The target is a putative pre-16S rRNA nuclease from Actinomycetota.

Target sequence: MRSLGIDLGTRRIGVAMSDSSGVIASPLTVLTRSSTHAQDHKKIQELIDEYEVDCVVVGMPLSMSGKVGPAAKSAQDEINEMESALSVPVYSYDERLTSKTANESMMQANMKAQARRRIVDKIAAAVMLQGWLDHADRNRK

Starting nanobody, numbered sequentially: QLQLVESGGGLVQAGGSMRLSCAASRNIIFDAMGWHRQAPGKQRELVAKIVGGRPYYADSVKGRFTISRDNTKNTVYLQMNSLKVEDTAVYYCAAFSGSERERYWGQGTQVTVSS

Modelled complex:
Amino acid sequence: MRSLGIDLGTRRIGVAMSDSSGVIASPLTVLTRSSTHAQDHKKIQELIDEYEVDCVVVGMPLSMSGKVGPAAKSAQDEINEMESALSVPVYSYDERLTSKTANESMMQANMKAQARRRIVDKIAAAVMLQGWLDHADRNRK
Amino acid sequence: QLQLVESGGGLVQAGGSMRLSCAASRNIIFDAMGWHRQAPGKQRELVAKIVGGRPYYADSVKGRFTISRDNTKNTVYLQMNSLKVEDTAVYYCAAFSGSERERYWGQGTQVTVSS
């Protein structure tokens, strides 16, 4: 089962993809936000078609207490839109443990801040998607 | 295109340590990297993987093995401590590149743990 990992940002969308067996995820690309969500979701659908993706996993930015704040509410609203717009199932996954690890990896890269942000976005999507894959595998036992 | 070359394998006594290296022919910052092993008569199994600095380990090696990467050298490492005879296998470096739609394998390096 091939999955696409999505990190919804205000300016950019980080994208990652799993292998066809659903074992390992890697960064794929970063999408620059369009003027509408519909245009953004069309670009995601184009990736679904091109790579023959079976499902989409979207990171949920819960607070460290697990409560739904403004960012999580906005993400849930967009996930609901994506469920209607995309041709495959859309799942969400708790991001609380993923962003610190991605930042630590990027601290070793001597890069300009703008280039670093784009790299961070798609690496964060890959770390999130990998967490989801590992959780699903553990539950299948 | 990505070429992976493993090194650092050999003979080691049980309880000993060994570090494997995997040199990549290009920048691997956007690749998911891992180590697999295949013992005689067994299927190839995942040992460890690292995605954006987050490691994962098979239960059989947790606490003994550490995967790491040095992106400035395009190299991935597997530090193996407290080695056991059952760790004897050919160890393969692996990469998955979503943007290239490819999984890449090294040729393998033999690790032999003697009692």
């Amino acid at each position: 089962m091939r999955s696409l990992g999505i990190d919804l940002g205000t300016r950019r969308i980080g994208v990652a993809m799993s292998d066809s067996s659903g074992v390992i995820a890697s960064p794929l690309t970063v999408l620059t936000r369009s003027s509408t969500h519909a245009q953004d979701h069309k670009k995601i659908q184009e990736l679904i078609d091109e790579y023959e993706v079976d499902c989409v996993v979207v990171g949920m930015p819960l607070s460290m207490s697990g409560k739904v704040g403004p960012a999580a509410k906005s993400a849930q609203d967009e996930i609901n839109e994506m469920e209607s717009a995309l041709s495959v199932p859309v799942y969400s996954y708790d991001e609380r443990l993923t962003s610190k690890t991605a930042n630590e990896s990027m601290m070793q890269a001597n890069m300009k801040a703008q280039a670093r942000r784009r790299i961070v976005d798609k690496i964060a999507a890959a770390v999130m998607l990998q967490g989801w894959l590992d959780h699903a595998d553990r539950n299948r036992k | 295109q990505l070429q992976l070359v493993e090194s650092g394998g050999g003979l080691v006594q049980a309880g000993g340590s060994m570090r494997l290296s995997c040199a990549a022919s290009r920048n691997i910052i956007f690749d998911a990297m891992g180590w697999h092993r295949q013992a005689p008569g067994k299927q190839r199994e995942l040992v460890a993987k690292i995605v954006g600095g987050r490691p994962y380990y098979a239960d059989s090696v947790k606490g003994r093995f550490t995967i790491s990467r040095d992106n400035t050298k395009n190299t991935v490492y597997l530090q193996m401590n407290s080695l056991k005879v059952e760790d004897t296998a050919v160890y393969y470096c692996a990469a998955f590149s979503g943007s290239e739609r490819e999984r890449y394998w090294g040729q393998g390096t033999q690790v032999t743990v003697s009692s």

All structures and effects on binding below are computed from models of the complex, not measured.

## Variant 1

Binder Ala32, in CDR1, rests against target Ile24 and Ser26. What does Ala32Ser do?

Prediction: It outperforms the start in silico and becomes the template. Serine keeps both contacts and hydrogen-bonds to the target's Ala25 backbone, while a backbone bond to target Ser26 shifts from binder Gly98 to Phe30. A small hydroxyl probably suits this strand's exposed backbone.

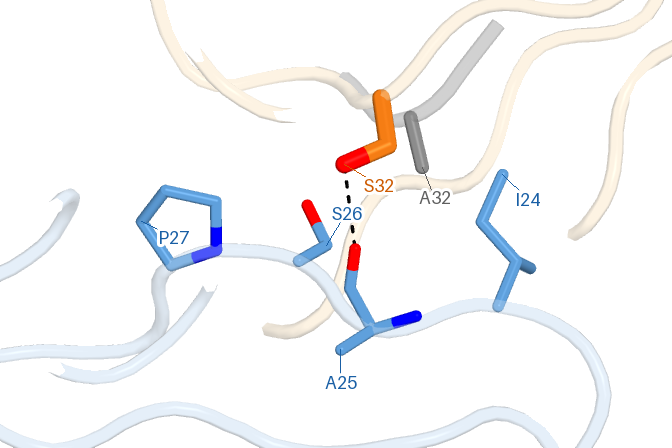
Ala32Ser beside target Ile24, Ala25 and Ser26, with the old side chain gray, the new one orange and the target blue. Only one of the repeated predictions is pictured each time, with dashes for its possible hydrogen bonds; the discussion ignores those that don't recur across predictions.

## Variant 2

Binder Gly98, in CDR3, grazes target Met17, Ser26 to Leu28, and Tyr51. How does Gly98Pro fare?

Prediction: It scores far below the template. The binder docks differently, with proline against target Leu28 and Tyr51 and a backbone hydrogen bond to Thr29. Proline's ring may forbid the original loop shape.

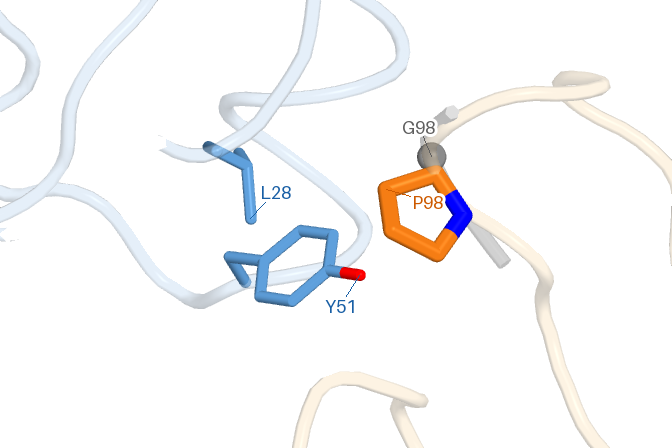
Gly98Pro near target Leu28 and Tyr51, with the template overlaid on the variant.

## Variant 3

In CDR2, Gly52 brushes target Ile123 and Tyr56 lies on target Gln130. What follows from Gly52Ile/Tyr56Arg?

Prediction: Predicted binding is far weaker, and no reliable complex emerges. Isoleucine may crowd the target helix, though this pair cannot separate the two mutations.

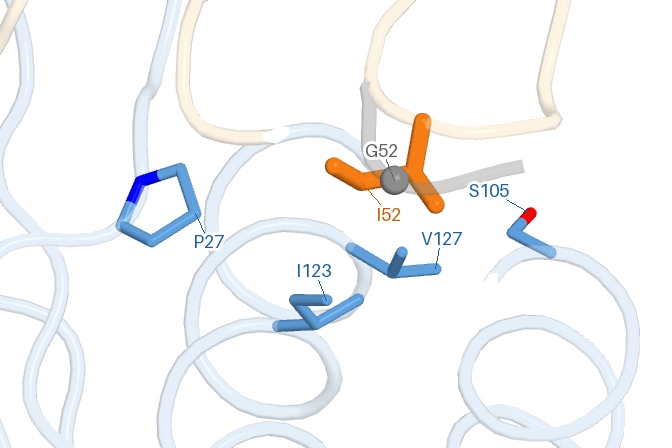
Gly52Ile near target Ser105, Ile123 and Val127.

## Variant 4

Binder Tyr56 contacts target Gln130, and CDR3's Arg103 forms a salt bridge with target Asp19. How does Tyr56Phe/Arg103Ser compare?

Prediction: The pair is predicted to boost binding, and both mutations enter the template. Phe56 meets target Gln130 and Asp134, while Ser103 makes no lasting contact. Binder Arg69 and Arg101 now reach target Met106 and Arg2, respectively, the latter bringing like charges together. The salt bridge appears dispensable, but neither mutation can be credited alone.

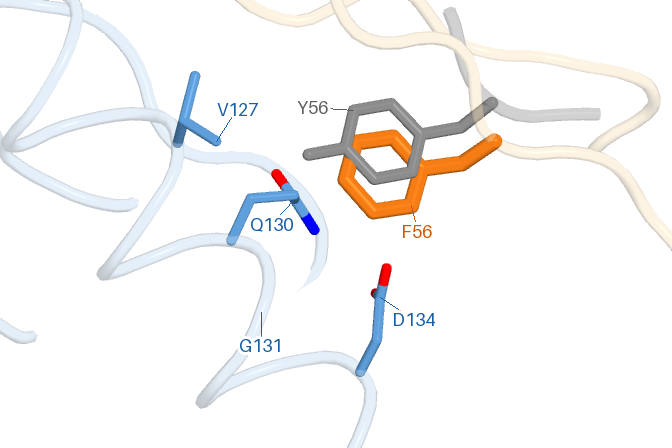
Tyr56Phe beside target Gln130 and Asp134.

## Variant 5

Binder Ser32 and Phe96 (CDR3) both hold target Ile24 and Ser26, and Phe96 also covers Met17 to Asp19. What about Ser32Gly/Phe96Ile?

Prediction: This variant underperforms badly in silico and cannot be placed with confidence. Losing both hydroxyl and ring probably loosens the grip on the target strand.

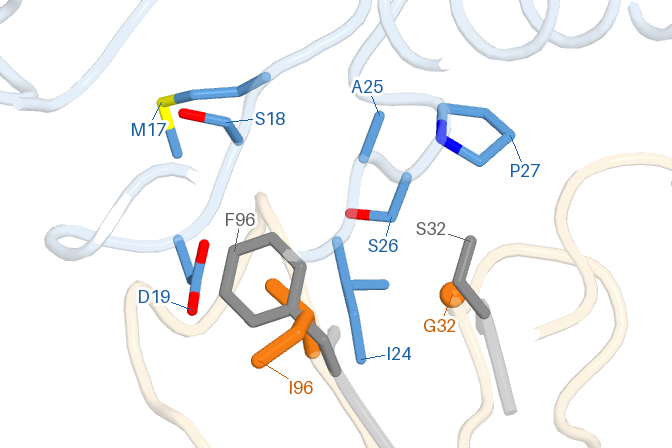
Ser32Gly/Phe96Ile near target Met17 to Asp19 and Ile24 to Pro27.

## Variant 6

Binder Phe56 lies against target Gln130 and Asp134, and binder Phe96 against the patch around Ile24. Does Phe56Lys/Phe96Asn help or hurt?

Prediction: It is predicted to be very harmful. The docking is uncertain, plausibly because polar side chains replace aromatic packing at two separate sites.

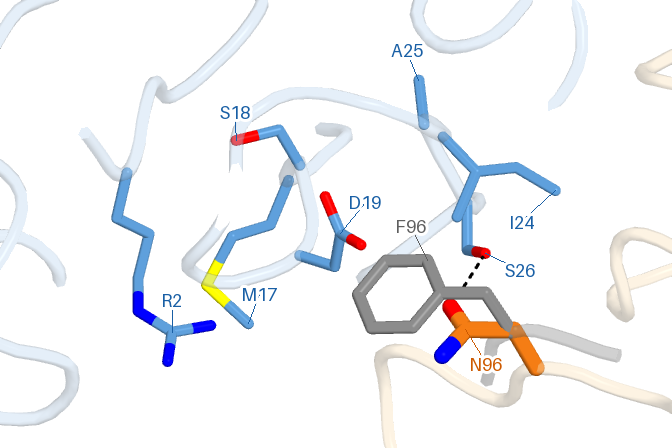
Phe96Asn near target Asp19, Ile24 and Ser26.

## Variant 7

CDR2's Arg54 leans on target Val127, and its Phe56 on Gln130 and Asp134. What does Arg54Ala/Phe56Arg do?

Prediction: It scores about level with the template, which is retained. Ala54 still reaches Val127, and Arg56 forms a salt bridge with Asp134, perhaps making up for the lost ring. This tolerance points toward Gly52Ile as the problem in variant 3.

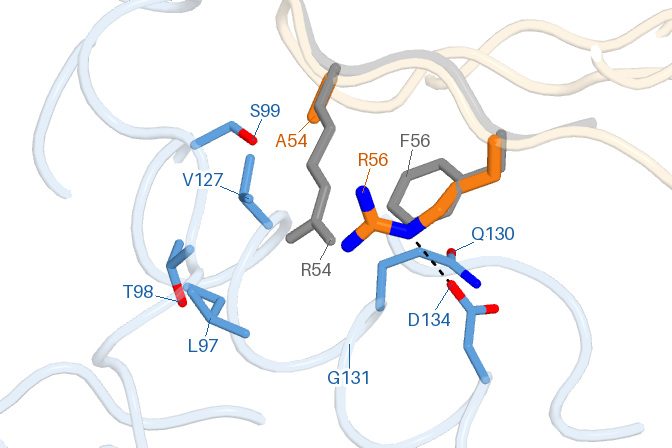
Arg54Ala/Phe56Arg beside target Val127, Gln130 and Asp134.

## Variant 8

Binder Gly52 skims target Asn103, Met106 and Ile123, while CDR3's Ser97 just reaches target Ser26. How does Gly52Arg/Ser97Asn fare?

Prediction: It is predicted to diminish binding sharply. With no dependable pose, the cause is uncertain, but arginine may be too large for glycine's space.

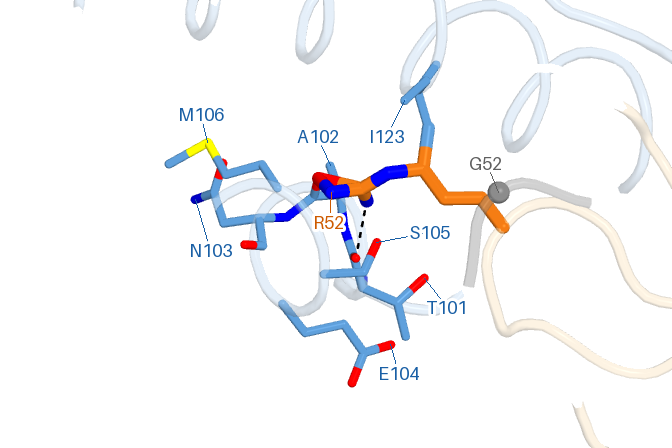
Gly52Arg near target Asn103, Met106 and Ile123.

## Variant 9

CDR1's Phe30 sits against target Ile119 and Lys122. What is the effect of Phe30Leu?

Prediction: Predicted binding is stronger, so the mutation joins the template. Leucine keeps Ile119, trades Lys122 for target Pro27, and makes a backbone hydrogen bond to target Ser26. The smaller hydrophobic side chain may let the loop settle against the strand.

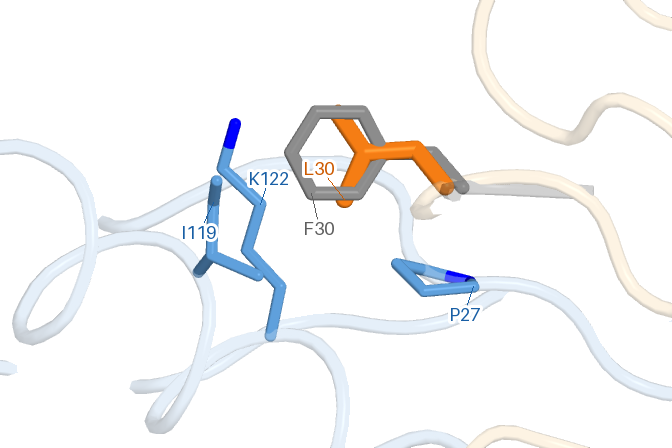
Phe30Leu among target Pro27, Ile119 and Lys122.

## Variant 10

Binder Ser32 touches target Ile24 and hydrogen-bonds to Ala25 and Ser26. What happens with Ser32Tyr?

Prediction: It scores far below the template. The binder shifts to another pose, where tyrosine hydrogen-bonds to target Asp54 and meets Pro89. The ring probably cannot fit where serine did.

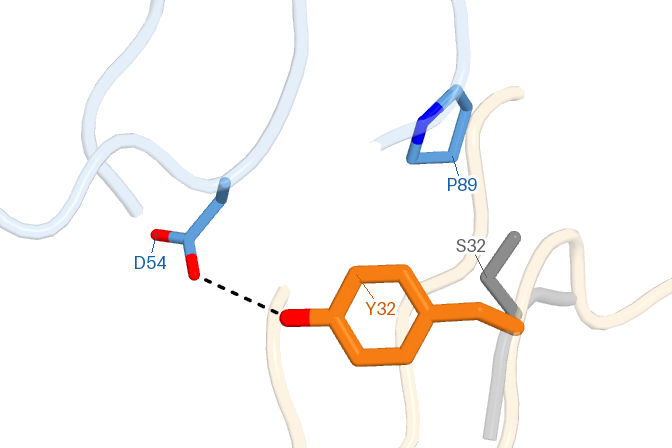
Ser32Tyr near target Asp54 and Pro89, with the template overlaid on the variant.

## Variant 11

In CDR3, Phe96 covers target Ser18, Asp19, Ile24 and Ser26, and Ser99 brushes target Pro27, Leu28 and Tyr51. How does Phe96Leu/Ser99Val compare?

Prediction: It underperforms in silico. Leu96 loses Ser18, Val99 stays peripheral, and binder Leu30 and Ser32 lose their backbone bonds to target Ser26. Leucine may fill the patch less well, although its effect is not isolated.

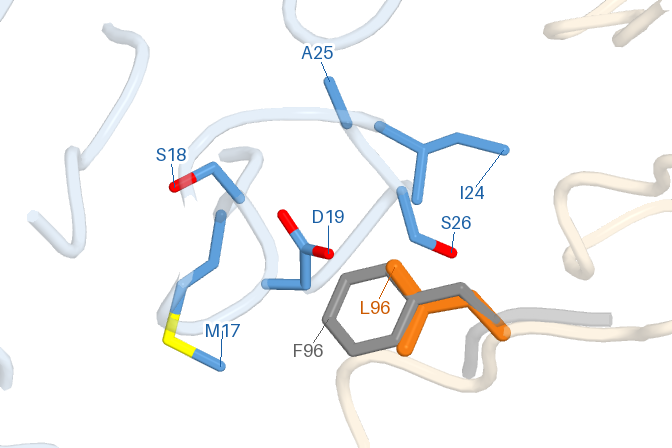
Phe96Leu beside target Ser18, Asp19, Ile24 and Ser26.

## Variant 12

CDR1's Ile29 contacts target Met106 and Met107. What does Ile29Phe do?

Prediction: Predicted binding is about the same, and the template stands. The ring additionally reaches target Ile119 and Ile123, but binder Leu30 trades Pro27 and Ile119 for Lys122 and Ile123, and binder Ser32 loses its backbone bond to Ser26. Gains and losses may cancel.

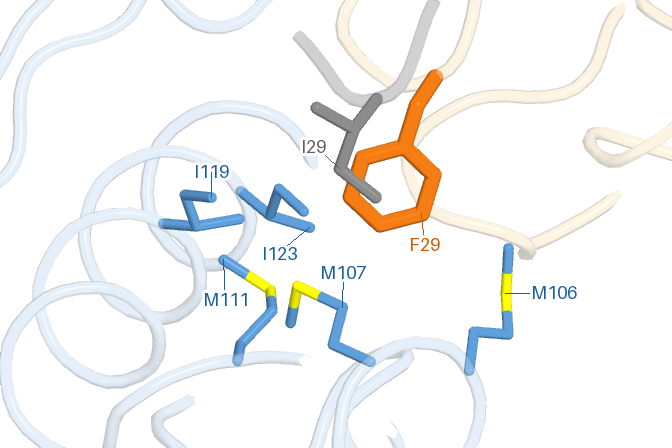
Ile29Phe among target Met106, Met107, Ile119 and Ile123.

## Variant 13

CDR2's Val51 nestles against target Ala126, Val127 and Gln130, and Gly52 lightly touches target Asn103, Met106 and Ile123. What follows from Val51Tyr/Gly52Val?

Prediction: The pair is predicted to be very harmful and yields no trustworthy pose. Two enlarged neighbors probably push CDR2 off the helices.

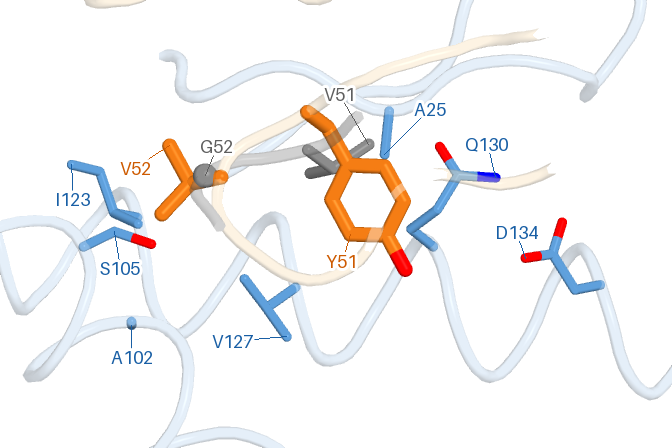
Val51Tyr/Gly52Val near target Ile123, Val127 and Gln130.

## Variant 14

Binder Ser99 has only glancing contact with target Pro27, Leu28 and Tyr51. How does Ser99Ile fare?

Prediction: It is predicted to be harmless but no better, and is not kept. Isoleucine rests on Leu28, and a backbone bond to target Ser26 passes from binder Ser32 to Gly98. Tolerance of branching here suggests that Phe96Leu drove the loss in variant 11.

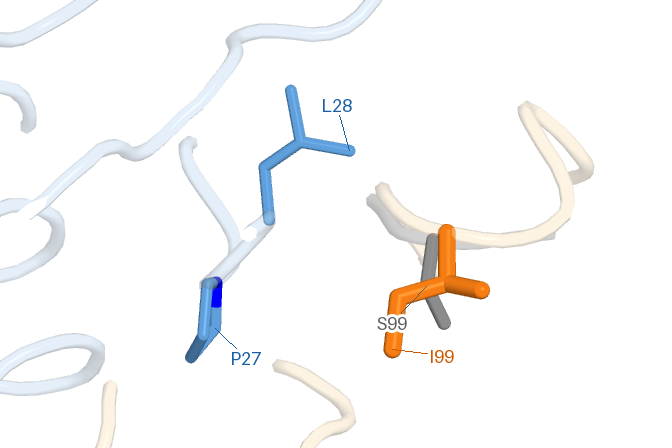
Ser99Ile beside target Pro27 and Leu28.

## Variant 15

Binder Arg54 lies against target Val127. What about Arg54Lys?

Prediction: It roughly matches the template in silico, so arginine stays. Lysine keeps the Val127 contact, as alanine did, suggesting that arginine's particular chemistry is unnecessary.

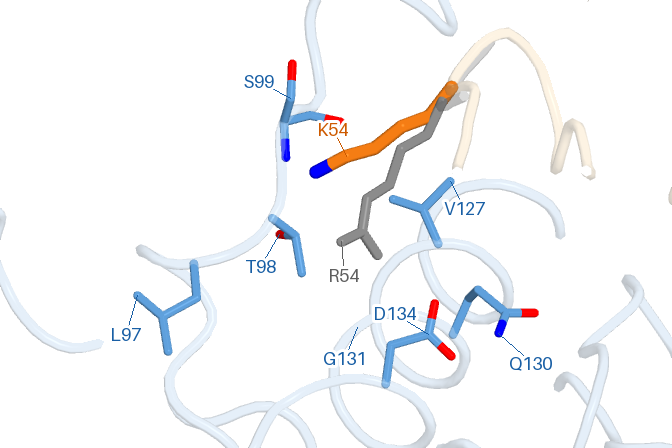
Arg54Lys near target Val127.

## Variant 16

Binder Gly52 only grazes target Asn103, Met106 and Ile123. What does Gly52Thr do alone?

Prediction: Predicted binding is far weaker. Threonine contacts target Pro27 and Ile123, but binder Val51 and Arg54 lose target Val127, and binder Ser32 loses its backbone bond to Ser26. Even a modest side chain seems to wedge CDR2 away, consistent with every other variant that replaces this glycine.

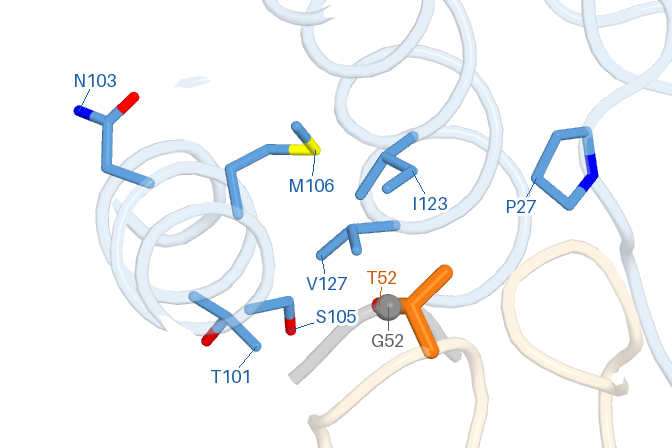
Gly52Thr among target Pro27, Ile123 and Val127.

## Variant 17

Binder Leu30 touches target Pro27 and Ile119, and binder Ser32 lies along target Ile24 to Ser26. How does Leu30His/Ser32Ile compare?

Prediction: It scores far below the template, without a convincing placement. Isoleucine adds bulk and lacks the hydroxyl, while histidine brings polarity to a hydrophobic patch. Either could be responsible.

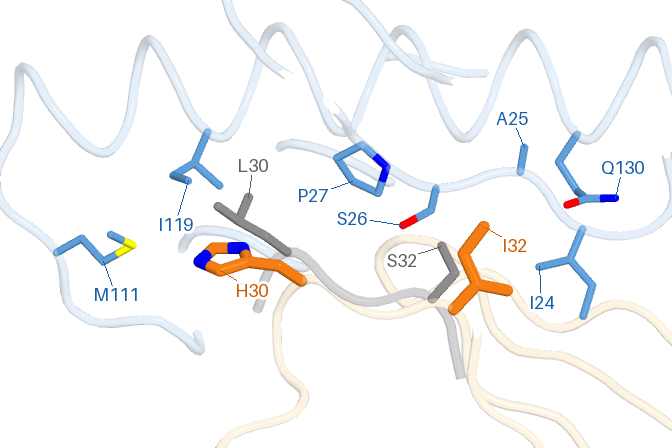
Leu30His/Ser32Ile near target Ile24 to Pro27 and Ile119.

## What the target favors

The best design is variant 9, carrying Phe30Leu/Ala32Ser/Tyr56Phe/Arg103Ser. It far outperforms the start in silico, with a confidently modelled interface.

Final sequence: QLQLVESGGGLVQAGGSMRLSCAASRNIILDSMGWHRQAPGKQRELVAKIVGGRPFYADSVKGRFTISRDNTKNTVYLQMNSLKVEDTAVYYCAAFSGSERESYWGQGTQVTVSS

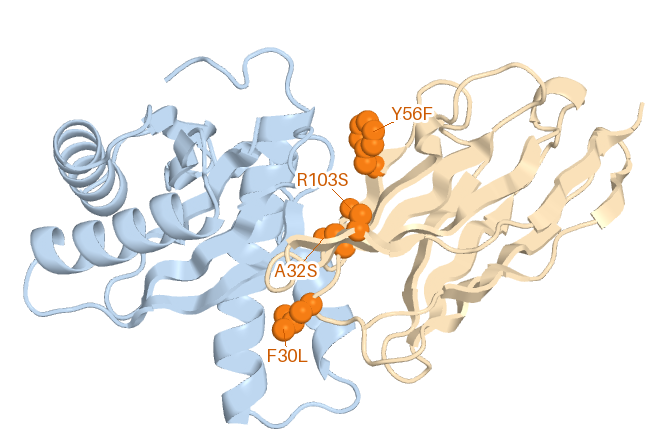
The final complex, with the target pale blue, the binder pale orange and the mutated side chains as orange spheres.

The predictions favor a close fit along target Ile24 to Pro27: leucine at binder position 30, a small hydrogen-bonding serine at 32 and, probably, an aromatic ring at 96. All three make backbone hydrogen bonds to target Ser26.

Against the target helices, they favor glycine at binder position 52, beside a compact Val51. Binder position 56 can meet target Asp134 with phenylalanine or, alongside Arg54Ala, arginine. Binder Lys49 also pairs with Asp134, but its importance is untested. Positions 29, 54 and 99 tolerate the substitutions tried, and extra contacts alone bring no predicted gain.

The changes to avoid, by these predictions, are a side chain at 52, bulk at 32, proline at 98 and probably loss of the ring at 96.